# Designing a minibinder against HybG

How does a small helical protein grip a surface made largely of leucine, methionine and alanine? Such side chains reward burial but offer little direction, so a binder must match their shape and use the few polar groups among them. That is the problem posed by this site on the bacterial hydrogenase maturation factor HybG.

Nothing here is measured in a lab: every structure and outcome is a computed prediction.

Target sequence: MCLGIPGQILEIKDVDNLLAVVSVAGVKREVNIACLVGPQQTPEDCVGFWVLVHVGFAMARIDEQEAAEMLIALSELDELE

Starting binder sequence: GPAAGLSPREIPRRIGEKKVAFHRRVLERALREGKSLREAAEELFEDFKRDVEEIVGEEEAERRVERYREDILN

The predicted pose of the binder on its target:
Amino acid sequence: MCLGIPGQILEIKDVDNLLAVVSVAGVKREVNIACLVGPQQTPEDCVGFWVLVHVGFAMARIDEQEAAEMLIALSELDELE
Amino acid sequence: GPAAGLSPREIPRRIGEKKVAFHRRVLERALREGKSLREAAEELFEDFKRDVEEIVGEEEAERRVERYREDILN
């Protein structure tokens, strides 16, 4: 069973391939952020966002309070991997 | 249909938002009802499928949700 885990975008690693470095529970991972990018939002605009990360992709931006609540829930269910 | 007028960029973004909502609901249900994440997710996949149908239509939603189901349950 594999749920998404909140993480914070730290920097853009590869603008052409839309890869970012995301801190997920204290561990840096390379994550595809293509779902966040659009006419009003460049890759660089996404630095600092909290996002839900699943299977190497940032699914969408979440706010910091929502990220905190989800991390607490994941910890209580022993799902932080 | 529901996908009419959406740019290629908007469809992935809108689906991503529905995925976040699905993950949130699974966590909430598992904690509130004291059930496993697998059981909670199984109960919520039909609601997620309906959310995706609003974006890409029934046939495409079926393909996407079935693939996503494997990502979640494996």

Each design mutates the running best, initially this 74-residue binder. Residues belong to the binder unless identified as the target's.

## 1. P12G/E17D/L27I

In helix 1, P12 grazes target C35, E17 grazes target M59 and A60, and L27 nestles among target L3, M70, A73 and L74. Does P12G/E17D/L27I show enhanced predicted affinity over the running best?

Result: No, greatly diminished. I27 retains only target L74, and V20, H23 and V26 also lose contacts. Isoleucine's branching near the backbone may fit poorly, though the other mutations could also weaken the helix.

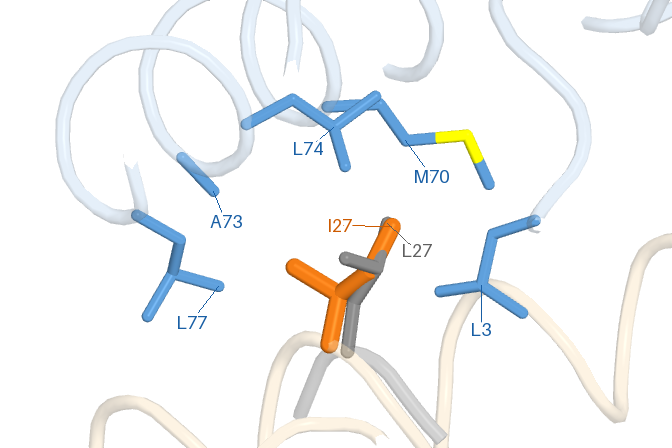
L27I beside target L3, M70, A73 and L74, with the old side chain gray, the new one orange and target residues blue. In every panel, a dashed line is a polar contact in that particular model; some don't hold up in repeat predictions, and the text doesn't count them.

## 2. R24E/L73E

R24 in helix 1 forms a salt bridge with target E66, while L73 in helix 3 rests against target M1. In which direction does R24E/L73E push predicted binding?

Result: Sharply downward, with no reliable placement of the binder. E24 probably repels target E66, and E73 puts a charge beside a nonpolar partner; either could be responsible.

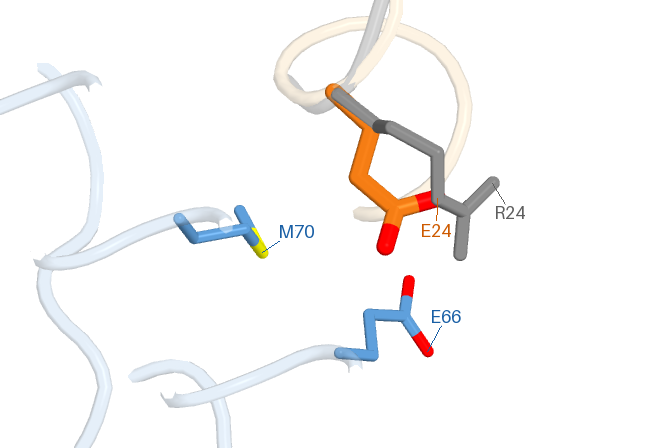
R24E overlaid on the earlier pose, near target E66 and M70.

## 3. A30K

A30 in helix 1 only brushes target L77. Up, down or flat: where is modelled binding after A30K?

Result: Far down, and the binding arrangement becomes uncertain. This lone mutation suggests that a long, charged side chain cannot be accommodated beside that leucine.

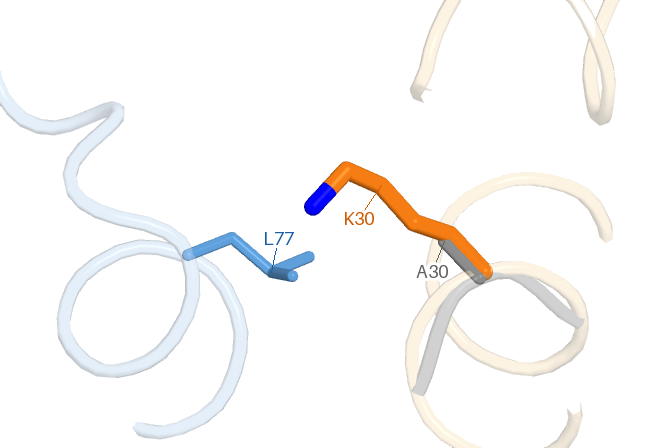
A30K overlaid on the earlier pose, beside target L77.

## 4. R9Y/R24E/L27M

R9 in helix 1 touches target G38, R24 pairs with target E66, and L27 meets target L3, M70, A73 and L74. Does R9Y/R24E/L27M compromise predicted recognition?

Result: Yes, severely, and no dependable complex emerges. The charge reversal shared with design 2 is a plausible cause, but it is never tested alone.

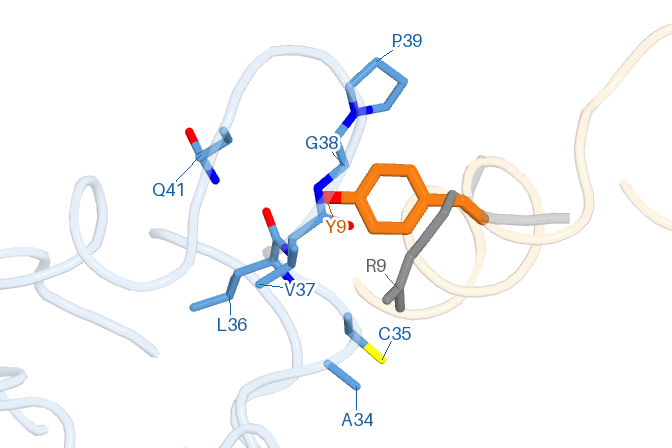
R9Y overlaid on the earlier pose, near target V37, G38 and P39.

## 5. L44S/I72V

L44 in helix 2 has no lasting target contact. I72 in helix 3 lies against target M1 and H54, and its backbone hydrogen-bonds to that of target C2. What does L44S/I72V do to predicted affinity?

Result: Raises it, and this becomes the running best. V72 keeps the backbone bond but sheds the packing. H23 gains packing against target G4 and A30 against target L77, while L27 and L37 lose some contacts. These exchanges do not clearly explain the gain or assign it to either mutation.

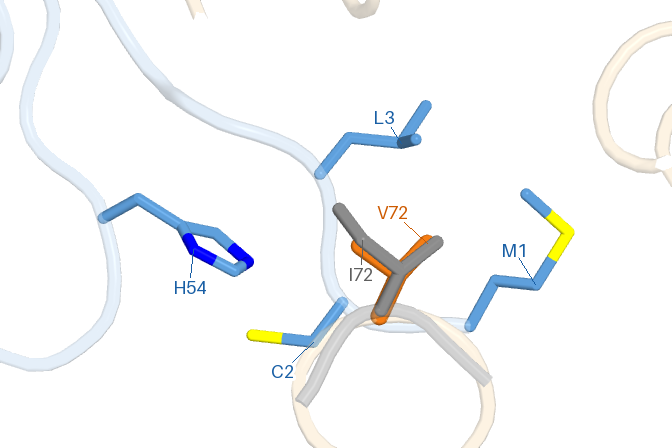
I72V with target M1, C2, L3 and H54.

## 6. V20I/L27A

V20 in helix 1 sits among target L52, M59, A60 and I62; L27 now meets target M70, A73 and L74. Is V20I/L27A expected to bind more tightly than the running best?

Result: No, much more weakly, without a trustworthy pose. Isoleucine may crowd one hydrophobic patch while alanine leaves the other underfilled.

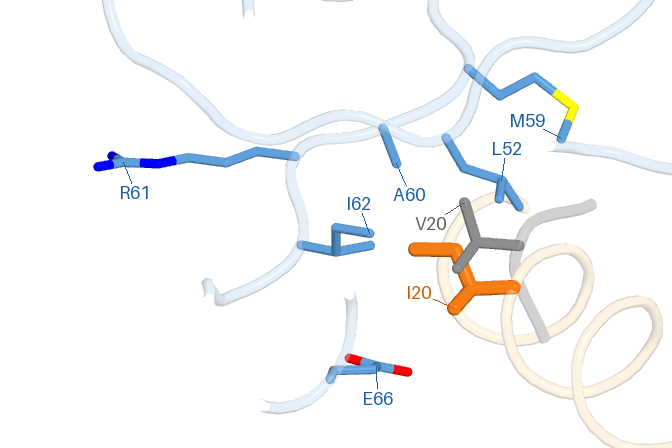
V20I with target L52, M59, A60 and I62.

## 7. H23F/L37Y/D71I

H23 in helix 1 hydrogen-bonds to the backbone of target G4, amid target L3, L52, H54 and M59. L37 in helix 2 touches target M1 and E79, and D71 in helix 3 touches target V55. Which way does H23F/L37Y/D71I push computed binding?

Result: Steeply downward, leaving the binder's position unresolved. Phenylalanine cannot make histidine's hydrogen bond, which may matter, as may the added bulk at 37.

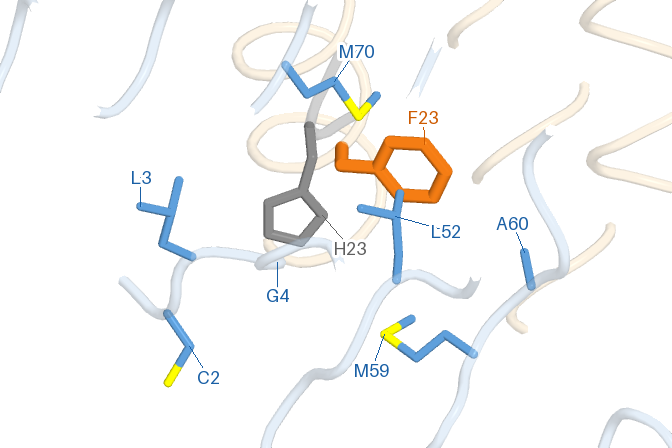
H23F with target L3, G4, L52 and M59.

## 8. P12I/L37F

P12 skims target C35, and L37 leans on target M1 and E79. Is predicted binding up, down or flat after P12I/L37F?

Result: Far down, with no convincing docking. A rigid ring may not fit where leucine does, although P12I could contribute.

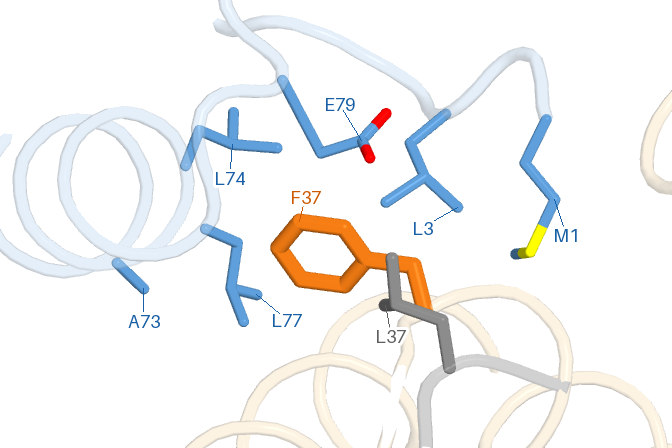
L37F overlaid on the earlier pose, near target M1, L3, L77 and E79.

## 9. R9Y/R24S/D71R

R9 now contacts target P39, R24 bridges to target E66, and D71 meets target V55. Does R9Y/R24S/D71R compromise modelled recognition?

Result: Yes, badly, and the interface cannot be placed reliably. Serine removes the salt bridge without adding repulsion, hinting that the pairing itself matters, though the accompanying mutations cloud that inference.

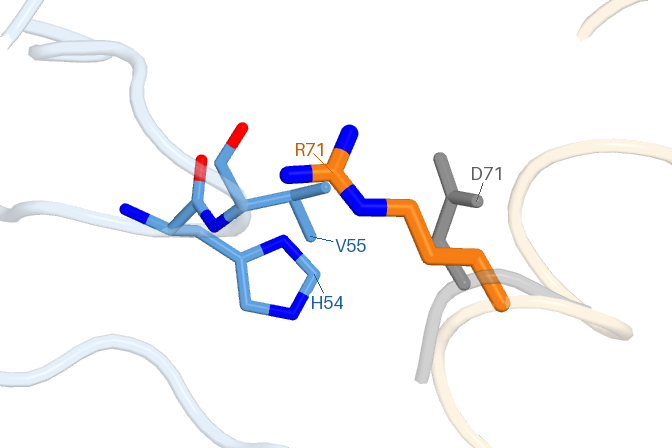
D71R overlaid on the earlier pose, beside target H54 and V55.

## 10. L37F/L73P

Both leucines touch target M1, and L37 also reaches target E79. What does L37F/L73P do to expected affinity?

Result: Reduces it greatly, with no credible bound arrangement. An aromatic residue at 37 is again suspect, while proline could distort the backbone beside V72's bond to target C2.

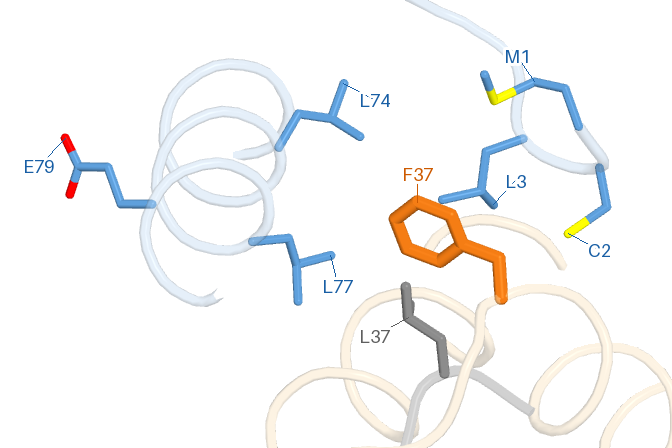
L37F with target M1, L3, L77 and E79.

## 11. K19Y/L31I

In helix 1, K19 lies against target M59, and L31 against target A73 and L77. Does K19Y/L31I show enhanced predicted affinity?

Result: No, comparable, so neither mutation is kept. Y19 adds packing with target L52 and H54 and a hydrogen bond to the backbone of target L3; I31 keeps leucine's partners. However, H23 loses target H54 and M59, so the ring may partly just take over its neighbour's role.

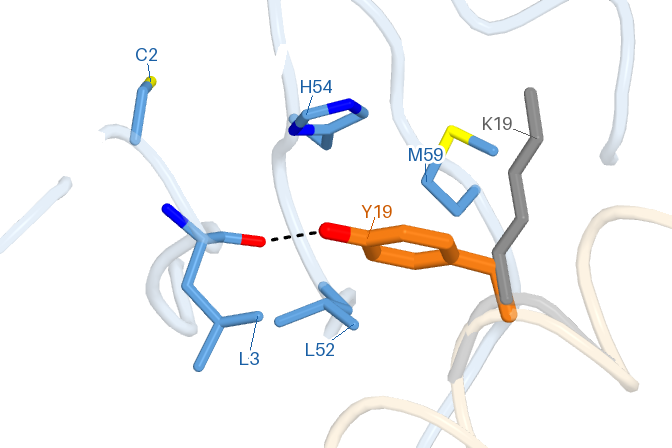
K19Y with target L3, L52, H54 and M59.

## 12. V20L

V20 occupies the patch formed by target L52, M59, A60 and I62. In which direction does V20L move predicted binding?

Result: Downward. L20 loses target M59, H23 loses its packing against target G4, and L27 loses target A73, although L37 gains contacts. The longer side chain probably nudges helix 1 out of its seat.

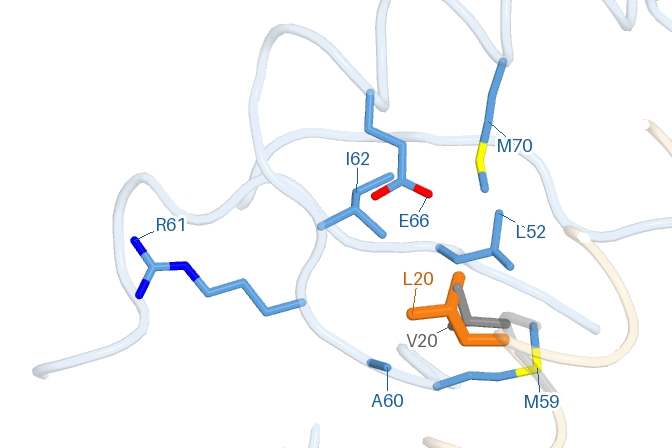
V20L with target L52, M59, A60 and I62.

## 13. H23Q

H23 contacts target L3, G4, L52, H54 and M59, hydrogen-bonding to that glycine's backbone. Up, down or flat: where is computed binding after H23Q?

Result: Up, and H23Q joins the running best. Q23 keeps the hydrogen bond and trades target H54 and M59 for M70, while L37 regains target L3 and L77. A flexible amide may satisfy the backbone more comfortably than a rigid ring does.

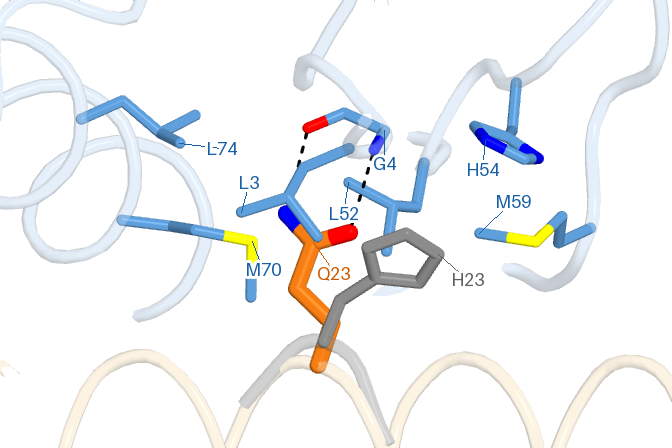
H23Q with target L3, G4, L52 and M70.

## 14. E10S/L31Q

E10 in helix 1 makes no persistent target contact, while L31 covers target A73 and L77. Does E10S/L31Q compromise predicted recognition?

Result: No, it is essentially unaffected, and the running best stands. Q31 keeps target L77 but loses target A73, suggesting a forgiving position at the rim.

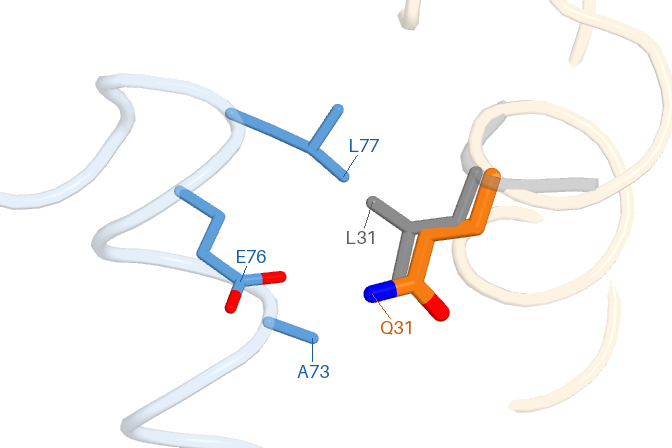
L31Q with target A73, E76 and L77.

## 15. K19R/V20R

K19 touches target M59, and V20 now contacts target L52, A60 and I62. What does K19R/V20R do to modelled affinity?

Result: Reduces it. R19 keeps target M59, while R20 gains a salt bridge to target E66 but loses target L52. The new charge pair apparently cannot make up for a snug nonpolar fit, though K19R may share the cost.

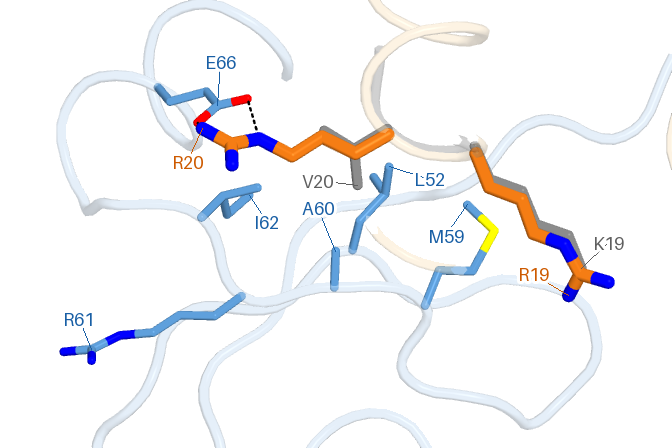
V20R and K19R with target L52, M59, I62 and E66.

## 16. R13F/Q23P

R13 in helix 1 rests on target C35. Q23 bonds to the backbone of target G4 and touches target L3, L52 and M70. Does R13F/Q23P enhance predicted affinity?

Result: No, it falls drastically, and no clear pose remains. Proline removes the bonding side chain and probably disrupts helix 1; the effect of R13F cannot be separated.

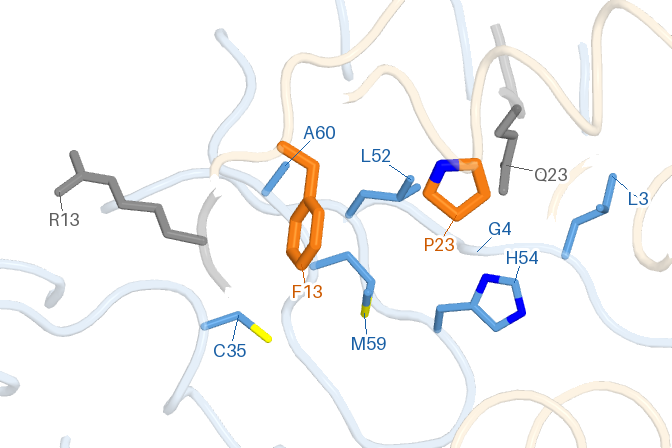
Q23P and R13F with target L3, G4, C35 and L52.

## 17. P12A/K19F/E28R

Along helix 1, P12 grazes target C35, K19 meets target M59, and E28 has no regular target partner. Which way does P12A/K19F/E28R push predicted binding?

Result: Upward, giving a new running best. F19 spreads over target L52, H54 and M59, while A12 and R28 add no contacts. V26 regains target L3 and L27 regains target A73, though L37 and Y68 lose some packing. The ring plausibly helps, but the tyrosine design covers the same patch without a gain, so the other mutations may matter too.

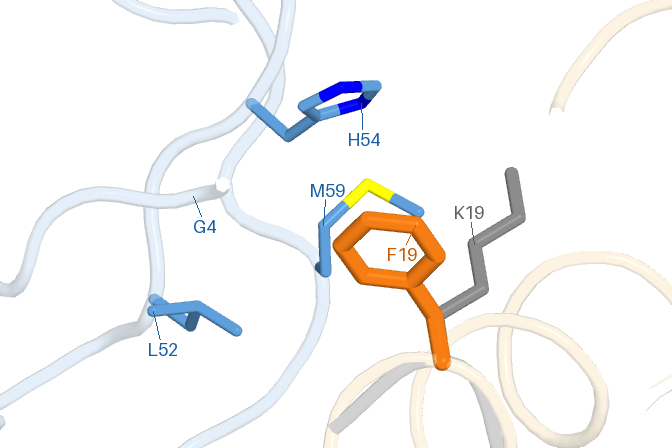
K19F with target L52, H54 and M59.

## 18. R9E/F19D

R9 now touches target A34, and F19 covers target L52, H54 and M59. Is expected binding up, down or flat after R9E/F19D?

Result: Far down. D19 hydrogen-bonds to target H54 and keeps target M59 but loses target L52; E9 merely brushes target V37. Burying a carboxylate on this largely nonpolar patch is probably costly, and R9E may add to the loss.

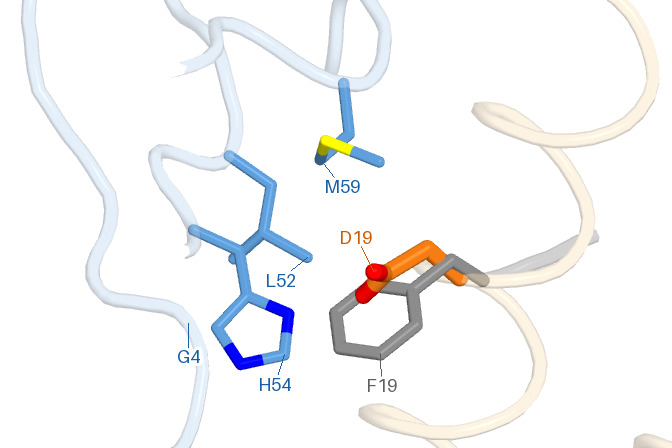
F19D with target L52, H54 and M59.

## What does this target want from a binder?

The overall best is design 17, which carries P12A/K19F/H23Q/E28R/L44S/I72V and is predicted to bind far better than the start.

Final sequence: GPAAGLSPREIARRIGEKFVAFQRRVLRRALREGKSLREAAEESFEDFKRDVEEIVGEEEAERRVERYREDVLN

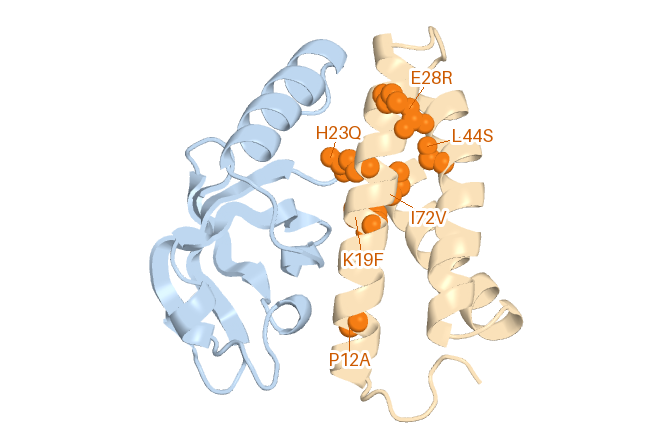
The final complex, with the target pale blue, the binder pale orange and side chains that differ from the start as orange spheres.

The predictions favor an interface carried by helix 1. Phenylalanine at 19 and a compact valine at 20 cover the target surface around L52, while L27 and a small residue at 30 meet the target helix bearing M70, A73 and L77. Glutamine at 23 hydrogen-bonds to the backbone of target G4, and arginine at 24 pairs with target E66. From the other helices, L37 and L73 hold target M1, and V72 bonds backbone to backbone with target C2. Position 31 appears tolerant.

Single mutations argue for glutamine over histidine at 23, and against leucine at 20 or lysine at 30. Less certainly, because the mutations come in combinations, the predictions also disfavor an acid at 19, other large residues at 20, losing the hydrogen bond at 23 or the positive charge at 24, replacing leucine at 27 or 73, and aromatic rings at 37.